# Antibody variants against a MoaF-like domain

The target was a MoaF-like domain-containing protein from Alphaproteobacteria.

Target sequence: MSTETSFPFAGRTFEVDYGDLVATNAYAADKNSLTYEITGGPPKGATATVAFEWKELDGGNFVISWQEADGSTVVHVDNFEKGLSLSFFTTPKSDFYRLSGTLRALAVRK

Starting antibody Fv, numbered sequentially along each chain: VH: QVQLVQSGAEVKKPGSSVKVSCKASGGNFDDGFFHWVRQAPGQGLEWIGRIRISLGTSNYNQKFKGRATITADKSTSTAYMELSSLRSEDTAVYYCARKNDGDDNNVEYWGQGTLVTVSS VL: QIQLTQSPSSLSASVGDRVTITCSASSSVYFLYWYQQKPGKAPKAWIYYGDILGSGVPSRFSGSGSGTDYTLTISSLQPEDFATYYCQQGQSQTRTFGGGTKVEIK

Computed backbone of the complex, before any changes:
Amino acid sequence: MSTETSFPFAGRTFEVDYGDLVATNAYAADKNSLTYEITGGPPKGATATVAFEWKELDGGNFVISWQEADGSTVVHVDNFEKGLSLSFFTTPKSDFYRLSGTLRALAVRK
Amino acid sequence: QVQLVQSGAEVKKPGSSVKVSCKASGGNFDDGFFHWVRQAPGQGLEWIGRIRISLGTSNYNQKFKGRATITADKSTSTAYMELSSLRSEDTAVYYCARKNDGDDNNVEYWGQGTLVTVSS
Amino acid sequence: QIQLTQSPSSLSASVGDRVTITCSASSSVYFLYWYQQKPGKAPKAWIYYGDILGSGVPSRFSGSGSGTDYTLTISSLQPEDFATYYCQQGQSQTRTFGGGTKVEIK
Repeated sequence: MSTETSFPFAGRTFEVDYGDLVATNAYAADKNSLTYEITGGPPKGATATVAFEWKELDGGNFVISWQEADGSTVVHVDNFEKGLSLSFFTTPKSDFYRLSGTLRALAVRK
Repeated sequence: QVQLVQSGAEVKKPGSSVKVSCKASGGNFDDGFFHWVRQAPGQGLEWIGRIRISLGTSNYNQKFKGRATITADKSTSTAYMELSSLRSEDTAVYYCARKNDGDDNNVEYWGQGTLVTVSS
Repeated sequence: QIQLTQSPSSLSASVGDRVTITCSASSSVYFLYWYQQKPGKAPKAWIYYGDILGSGVPSRFSGSGSGTDYTLTISSLQPEDFATYYCQQGQSQTRTFGGGTKVEIK
């Protein structure tokens, strides 16, 4: 298992394309938080900043999880090298969504 | 408003290829996703694949992977679907489609369809 | 790949009847759509996200359901509603359609 103490992709921004849902995930440079924005699908333009926990598994797969302010839970399984992403999220009303798609790096920024 | 105009009907021999075009007018071509769907005579709808225009990346129904190629030309606002190694079961009307640009409009635009007939 | 099974495959009903069409998915979907197709015409997007009517769709149409089980209902069937109705899912970068339900007016 990984013994790293810092998230390897801190300070970077990625896009996930799950088909009818497209979003960007901007990872903070100096702490385990990310800001996401929905850029395709409903509701377009929605954004939030969340604190996440992570674990690296074999094969370069990262489990990244967080809870939204409204109590929703989100788990990603992301492979940044292979450009693959799974997202599992449950709303406070018990709606459960499974998404799969691709993950790509966006141009570096501050 | 977005309009999608497809190329005309084609008659093809088995083993050949066909390339159907879908020219878009209106909206922002570069930000869109185009889908290709076919319908064999008397049958249901079958999704072939999509292209993300800004990236030039395509995804396919597994049934057509290896035979279908979906591309686009931003300079002419035209999406293309090419199907190779044609067989009689590929006789169908081929449609292109995209969602309306902009916020929350639940409107999709479809081309008029292109009949491709595969016969010897 | 998520499979969609529609039921029934066809039905006949009289003007004024309540008609219900079902779509079952092999796993949970949120991005579920209904399309109406009349003979010789391209499909039209009819219902989005299970329950949001497309532009210009008469209010006698409604969609319901969540997870794996979705329905399209016509509260009072009209002659112009004869068509084939398809469900479609967009839960990933790939899509699938259901097999269709042909609605015939007696």

The structures and changes in binding described here were all predicted, not measured.

## Heavy CDR-H2 and the acidic strand

The first step, heavy R52D, had a negative predicted effect. The arginine had formed salt bridges with target E15 and D17, despite lying near target R104. Aspartate gave up both and put its own negative charge beside E15, which probably explained the result. The pose shifted too, and new contacts from heavy D31 and F33 apparently did not compensate.

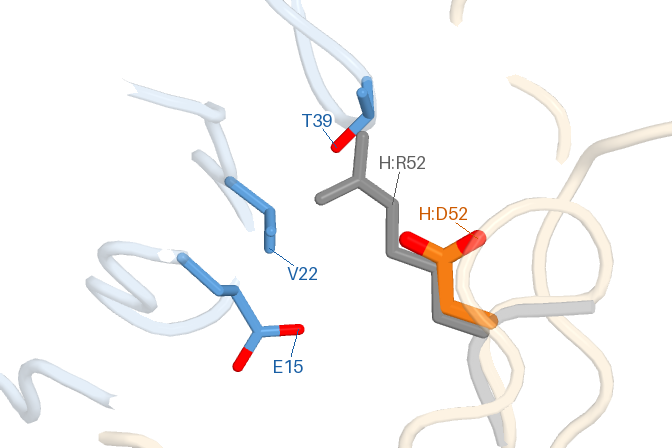
Heavy R52D near target E15, V22 and T39, with the old binder laid onto the new pose, the old side chain gray, the new one orange and target residues blue. In every panel, a dashed line is a polar contact in that particular model; only those that persist from model to model count as bonds in the text.

With heavy R52Y, the antibody was expected to be a far weaker binder. No reliable pose emerged, so the tyrosine's contacts could not be read. A neutral ring cannot replace the arginine's salt bridges, though that alone did not explain the size of the drop. Arginine stayed.

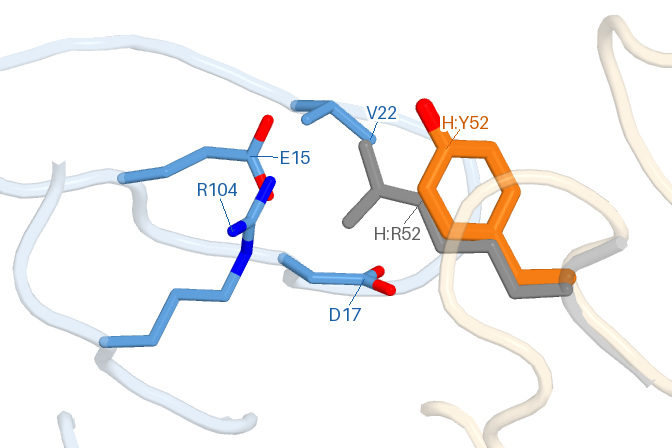
Heavy R52Y laid onto the earlier design's pose, near target E15, D17, V22 and R104.

## The CDR3 loops and their surroundings

The predicted effect of heavy D101L, in CDR-H3, was positive, and the edit entered the parent sequence. Aspartate had made no lasting contact, whereas leucine rested against target V22. Covering that nonpolar strand residue probably helped, as might removing a charge near a rather acidic surface.

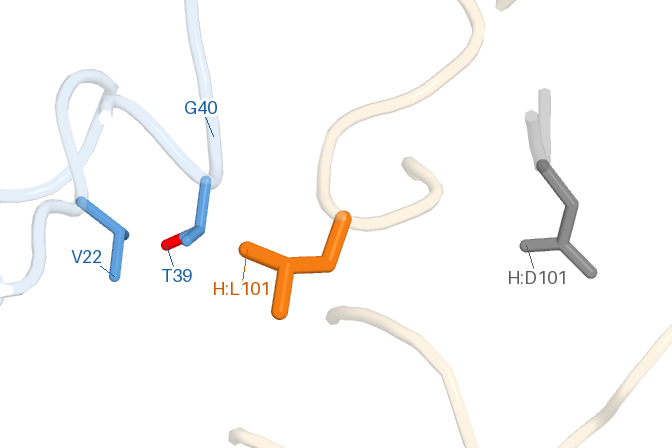
Heavy D101L near target V22, T39 and G40, with the old binder laid onto the new pose.

Light S92N, in CDR-L3, was expected to give a stronger binder and was carried forward. Serine had only grazed target Y18, G19 and S100. Asparagine hydrogen-bonded to the backbone of S100, while its own backbone paired with that of Y18. The longer polar side chain seemed to secure the loop against two segments of the target at once.

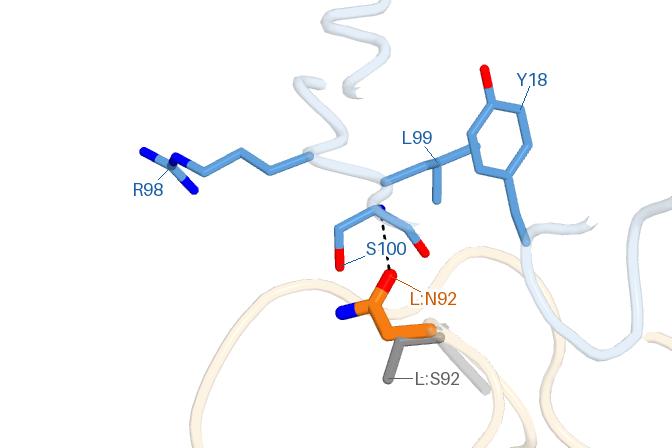
Light S92N with target Y18, R98, L99 and S100.

Light Y30F/Q91W had a negative predicted effect and was dropped. In CDR-L1, phenylalanine kept the tyrosine's contact with target Y97 but lost F89. In CDR-L3, tryptophan lay against target L21 as well as L99, but lacked the glutamine's hydrogen bond to the backbone of target R98. The extra bulk may have been a poor exchange for that bond, although the two edits were not separated.

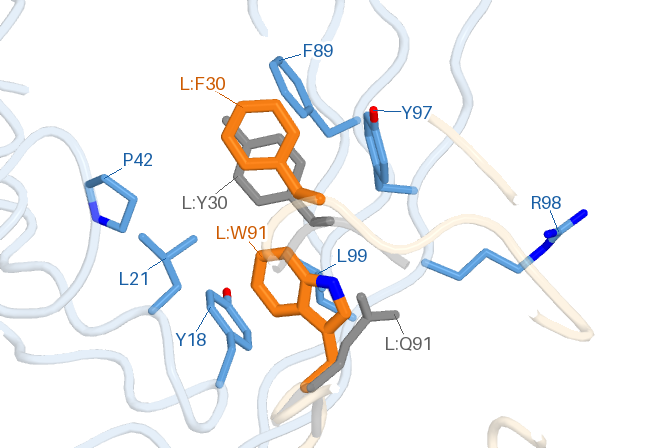
Light Y30F/Q91W with target L21, F89, Y97, R98 and L99.

Heavy L101I was predicted to be neutral, so leucine remained. Isoleucine leaned on target T39 in place of V22, suggesting that either neighbour could serve an aliphatic side chain here.

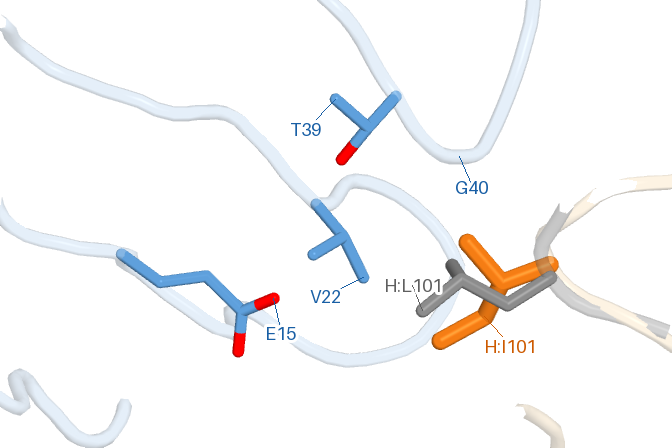
Heavy L101I with target E15, V22, T39 and G40.

## The rim of the interface

The next step paired heavy S58T with light I52N, one edit in each CDR2, and its predicted effect was positive. Both joined the parent sequence. Neither position touched the target consistently before or after, so the contacts offered no explanation.

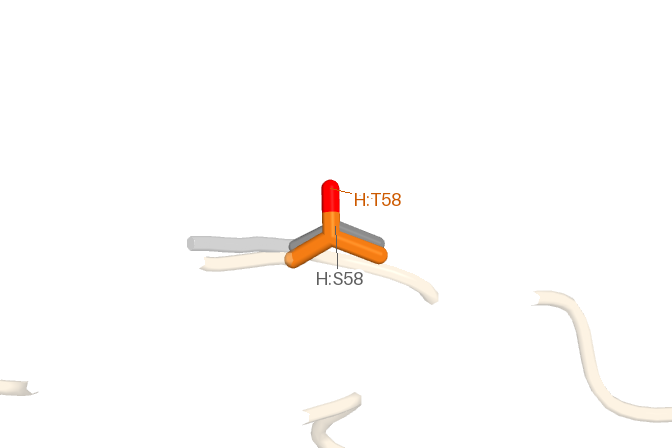
Heavy S58T, with no target residue close enough to draw.

Heavy F33Y/N105L with light S28M/V29L was expected to make a weaker binder and was set aside. Heavy N105 had hydrogen-bonded to the backbone of target T39 and touched G40 and K44; leucine held none of these, and heavy G102 lost its backbone bond to T39. Heavy Y33 exchanged packing against target V22 for a hydrogen bond to D17. Light M28 spread across target D95 to Y97 but lost the serine's bond to the F96 backbone, while light position 29 still only brushed Y97. The lost bonds to the target's backbone were a plausible shared cause.

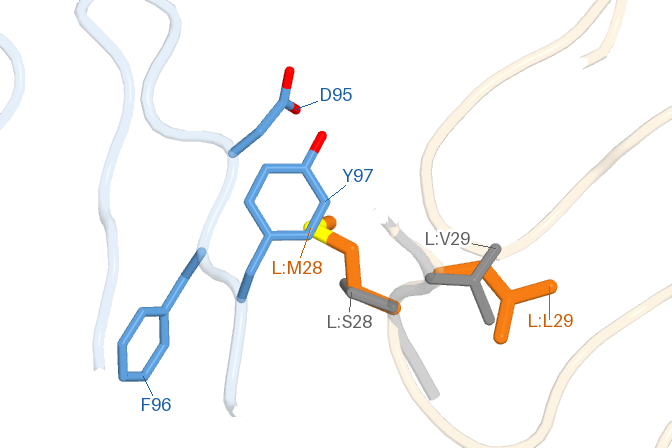
Light S28M/V29L with target D95, F96 and Y97.

Heavy N105F with light T94L left predicted binding about the same and was not retained. Phenylalanine gave up the bond to target T39 but lay over D20, G40 and G41, perhaps an even trade, since glycines leave the backbone open to a flat ring. Light position 94 made no sustained contact with either side chain.

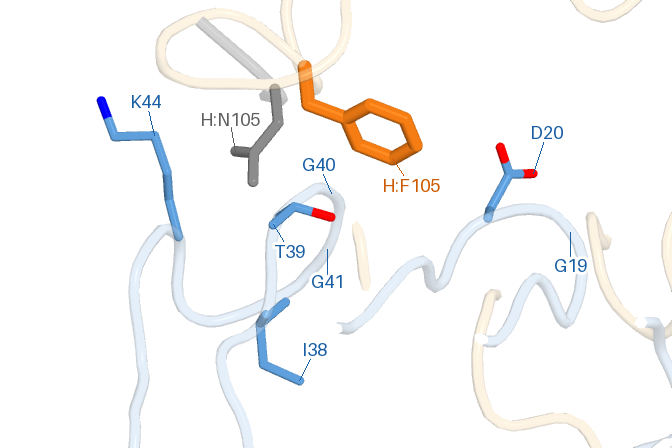
Heavy N105F with target D20, T39, G40, G41 and K44.

## The target's D20 loop and flanking strands

For light G90N, the predicted effect was negative, and glycine stayed. Its backbone had hydrogen-bonded to both the backbone and side chain of target D20. Asparagine still bonded to D20, but the backbone pairing disappeared, along with the salt bridge from light R95. A side chain here probably disturbed the close fit of CDR-L3 around the aspartate.

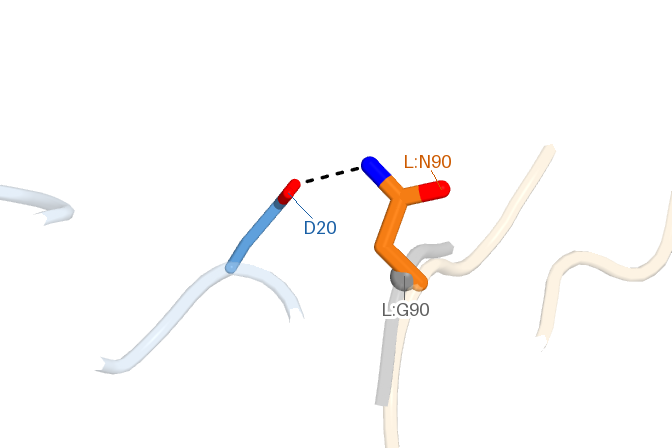
Light G90N with target D20.

The variant with heavy L101Y/G102D and light Y30I/Q93R was expected to be a weaker binder and went no further. Heavy position 101 moved from target V22 to G40 and K44, and heavy D102 lost the glycine's backbone bond to target T39. Light I30 touched only target Y97, where tyrosine had also reached L21 and F89. Light R93 kept its backbone pairing with target Y18 but lacked the glutamine's bonds to D17 and T102. No single loss could be blamed.

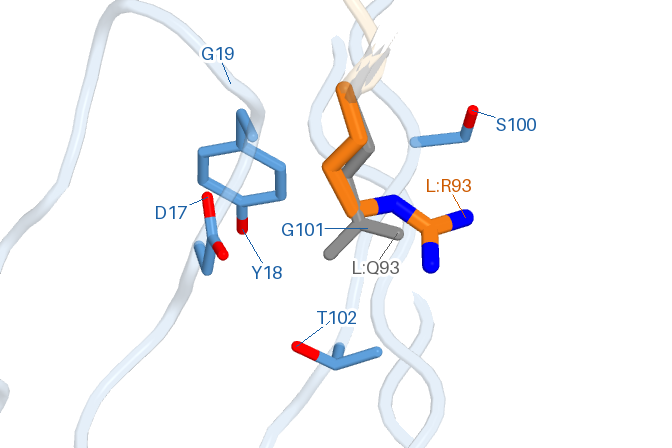
Light Q93R with target D17, Y18, G19, G101 and T102.

Heavy D31L, in CDR-H1, had a neutral predicted effect and left the parent sequence unchanged. Neither side chain engaged the target steadily in this comparison, so leucine presumably found nothing to bury itself against.

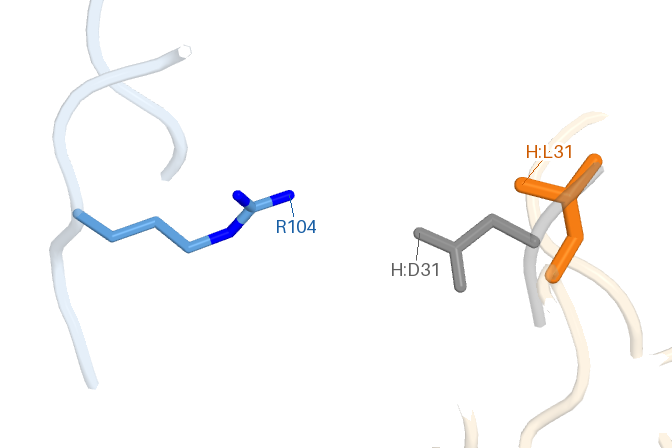
Heavy D31L with target R104.

Heavy F33V/L55Q with light Y30F/N92Y had a strongly negative predicted effect and was discarded. Light Y92 lay against target R98 and L99 without the asparagine's bonds to Y18 and S100. Heavy V33 no longer reached target V22, and light F30 kept only Y97, though heavy Q55 added a hydrogen bond to target R104. Backbone pairings from heavy G102 and light G90 also vanished, suggesting that the combination loosened both CDR3 loops.

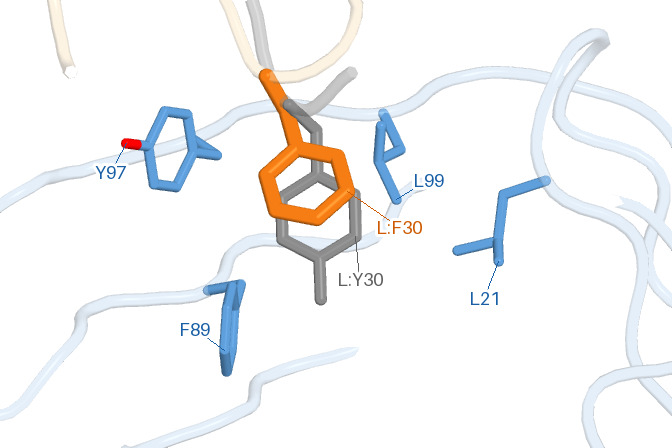
Light Y30F with target L21, F89, Y97 and L99.

## Light CDR-L1 and the neighbouring CDR3 loops

Light Y30L alone made no appreciable difference to predicted binding and was not kept. Leucine covered target L21, F89 and Y97 as tyrosine had, and added L99, while a few contacts elsewhere came and went. This hydrophobic patch apparently did not require an aromatic partner.

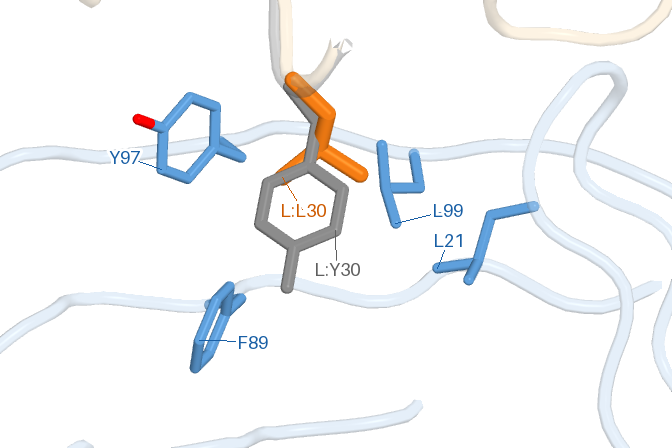
Light Y30L with target L21, F89, Y97 and L99.

Heavy D103E/N105Y with light Y30L/F31L was expected to be a stronger binder and became the parent sequence. Heavy Y105 traded the asparagine's hydrogen bond for packing along target T39, G40, G41 and P43, while heavy E103 lost a backbone bond to target K44. Light L30 touched only target Y97 this time, and light position 31 moved from target L21 and P42 to D20 and L21. Nearby, light Y49 gained a bond to the target's D20 backbone, and light N52 met P43. Better coverage of the target's glycine- and proline-rich loop was a plausible reason, but the gain belonged to the edits together.

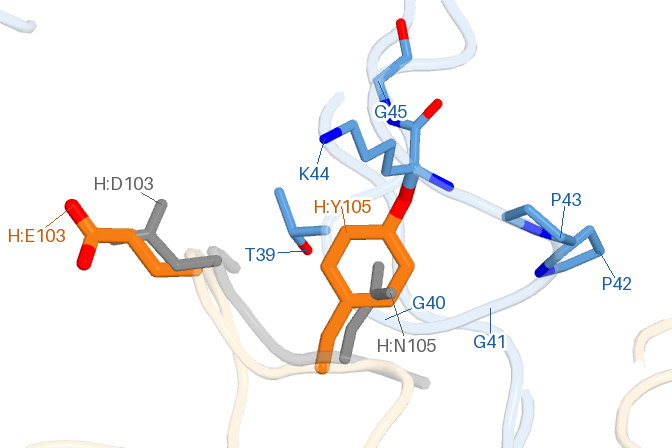
Heavy D103E/N105Y beside the target segment from T39 to G45.

The predicted effect of heavy L101N/Y105D was negative, and neither edit was kept. Leucine had covered target V22 and tyrosine the stretch from T39 to P43; their small polar replacements found no stable partners. Heavy G102 also lost its bond to target T39, consistent with CDR-H3 relying on packing to stay seated.

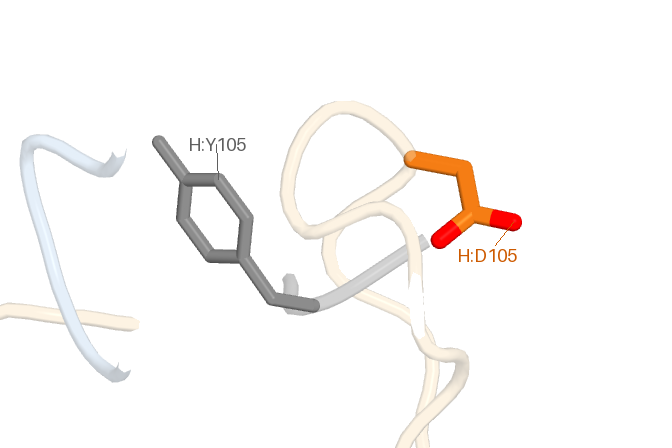
Heavy Y105D, with the old binder laid onto the new pose and no target residue close enough to draw.

Light G90K was expected to yield a weaker binder and was not adopted. Lysine preserved the backbone pairing with target D20 and pressed against it, but formed no salt bridge. Light Y33 and Y49 lost their D20 contacts, and heavy E108 came near that like charge. As with asparagine, crowding seemed the likely cost.

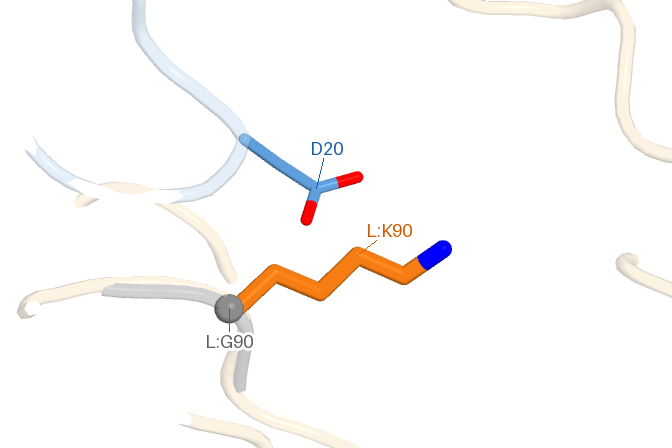
Light G90K with target D20.

## The whole interface

The best design carried heavy S58T/D101L/D103E/N105Y and light Y30L/F31L/I52N/S92N. It was expected to be a far stronger binder than the start, and its interface was modelled with confidence.

Final sequence: VH: QVQLVQSGAEVKKPGSSVKVSCKASGGNFDDGFFHWVRQAPGQGLEWIGRIRISLGTTNYNQKFKGRATITADKSTSTAYMELSSLRSEDTAVYYCARKNLGEDYNVEYWGQGTLVTVSS VL: QIQLTQSPSSLSASVGDRVTITCSASSSVLLLYWYQQKPGKAPKAWIYYGDNLGSGVPSRFSGSGSGTDYTLTISSLQPEDFATYYCQQGQNQTRTFGGGTKVEIK

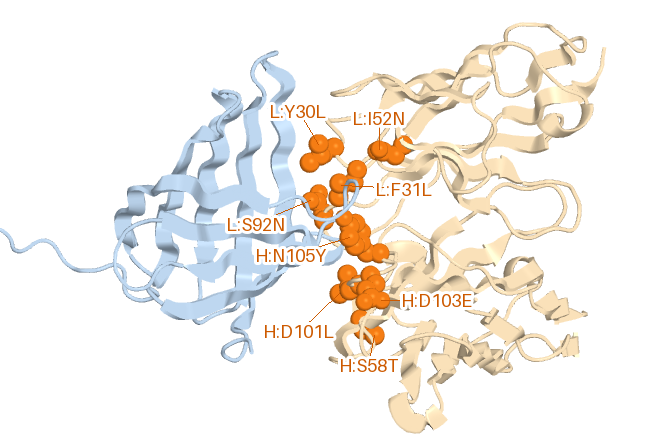
The whole final complex, with the target pale blue, the binder pale orange and side chains that differ from the start as orange spheres.

The predictions favored positive charges facing the target's acids: heavy R52 at E15, heavy R50 at D17, and heavy K99 and light R95 at D20. They also favored hydrogen bonds to the target's backbone, made by glycines at light 90 and heavy 102 and by the amide residues light N92 and Q93.

Around that polar centre, they favored nonpolar packing: an aliphatic side chain at heavy 101 near target V22, leucine or tyrosine at light 30 against target Y97, and, on the evidence of combined edits only, an aromatic ring at heavy 105 over target G40 and G41.

The clearest things to avoid were an acid or tyrosine in place of heavy R52 and a side chain at light 90. Combinations that stripped CDR-H3 of its packing, or traded away the hydrogen bonds of CDR-L3 for bulk, were also predicted to weaken binding.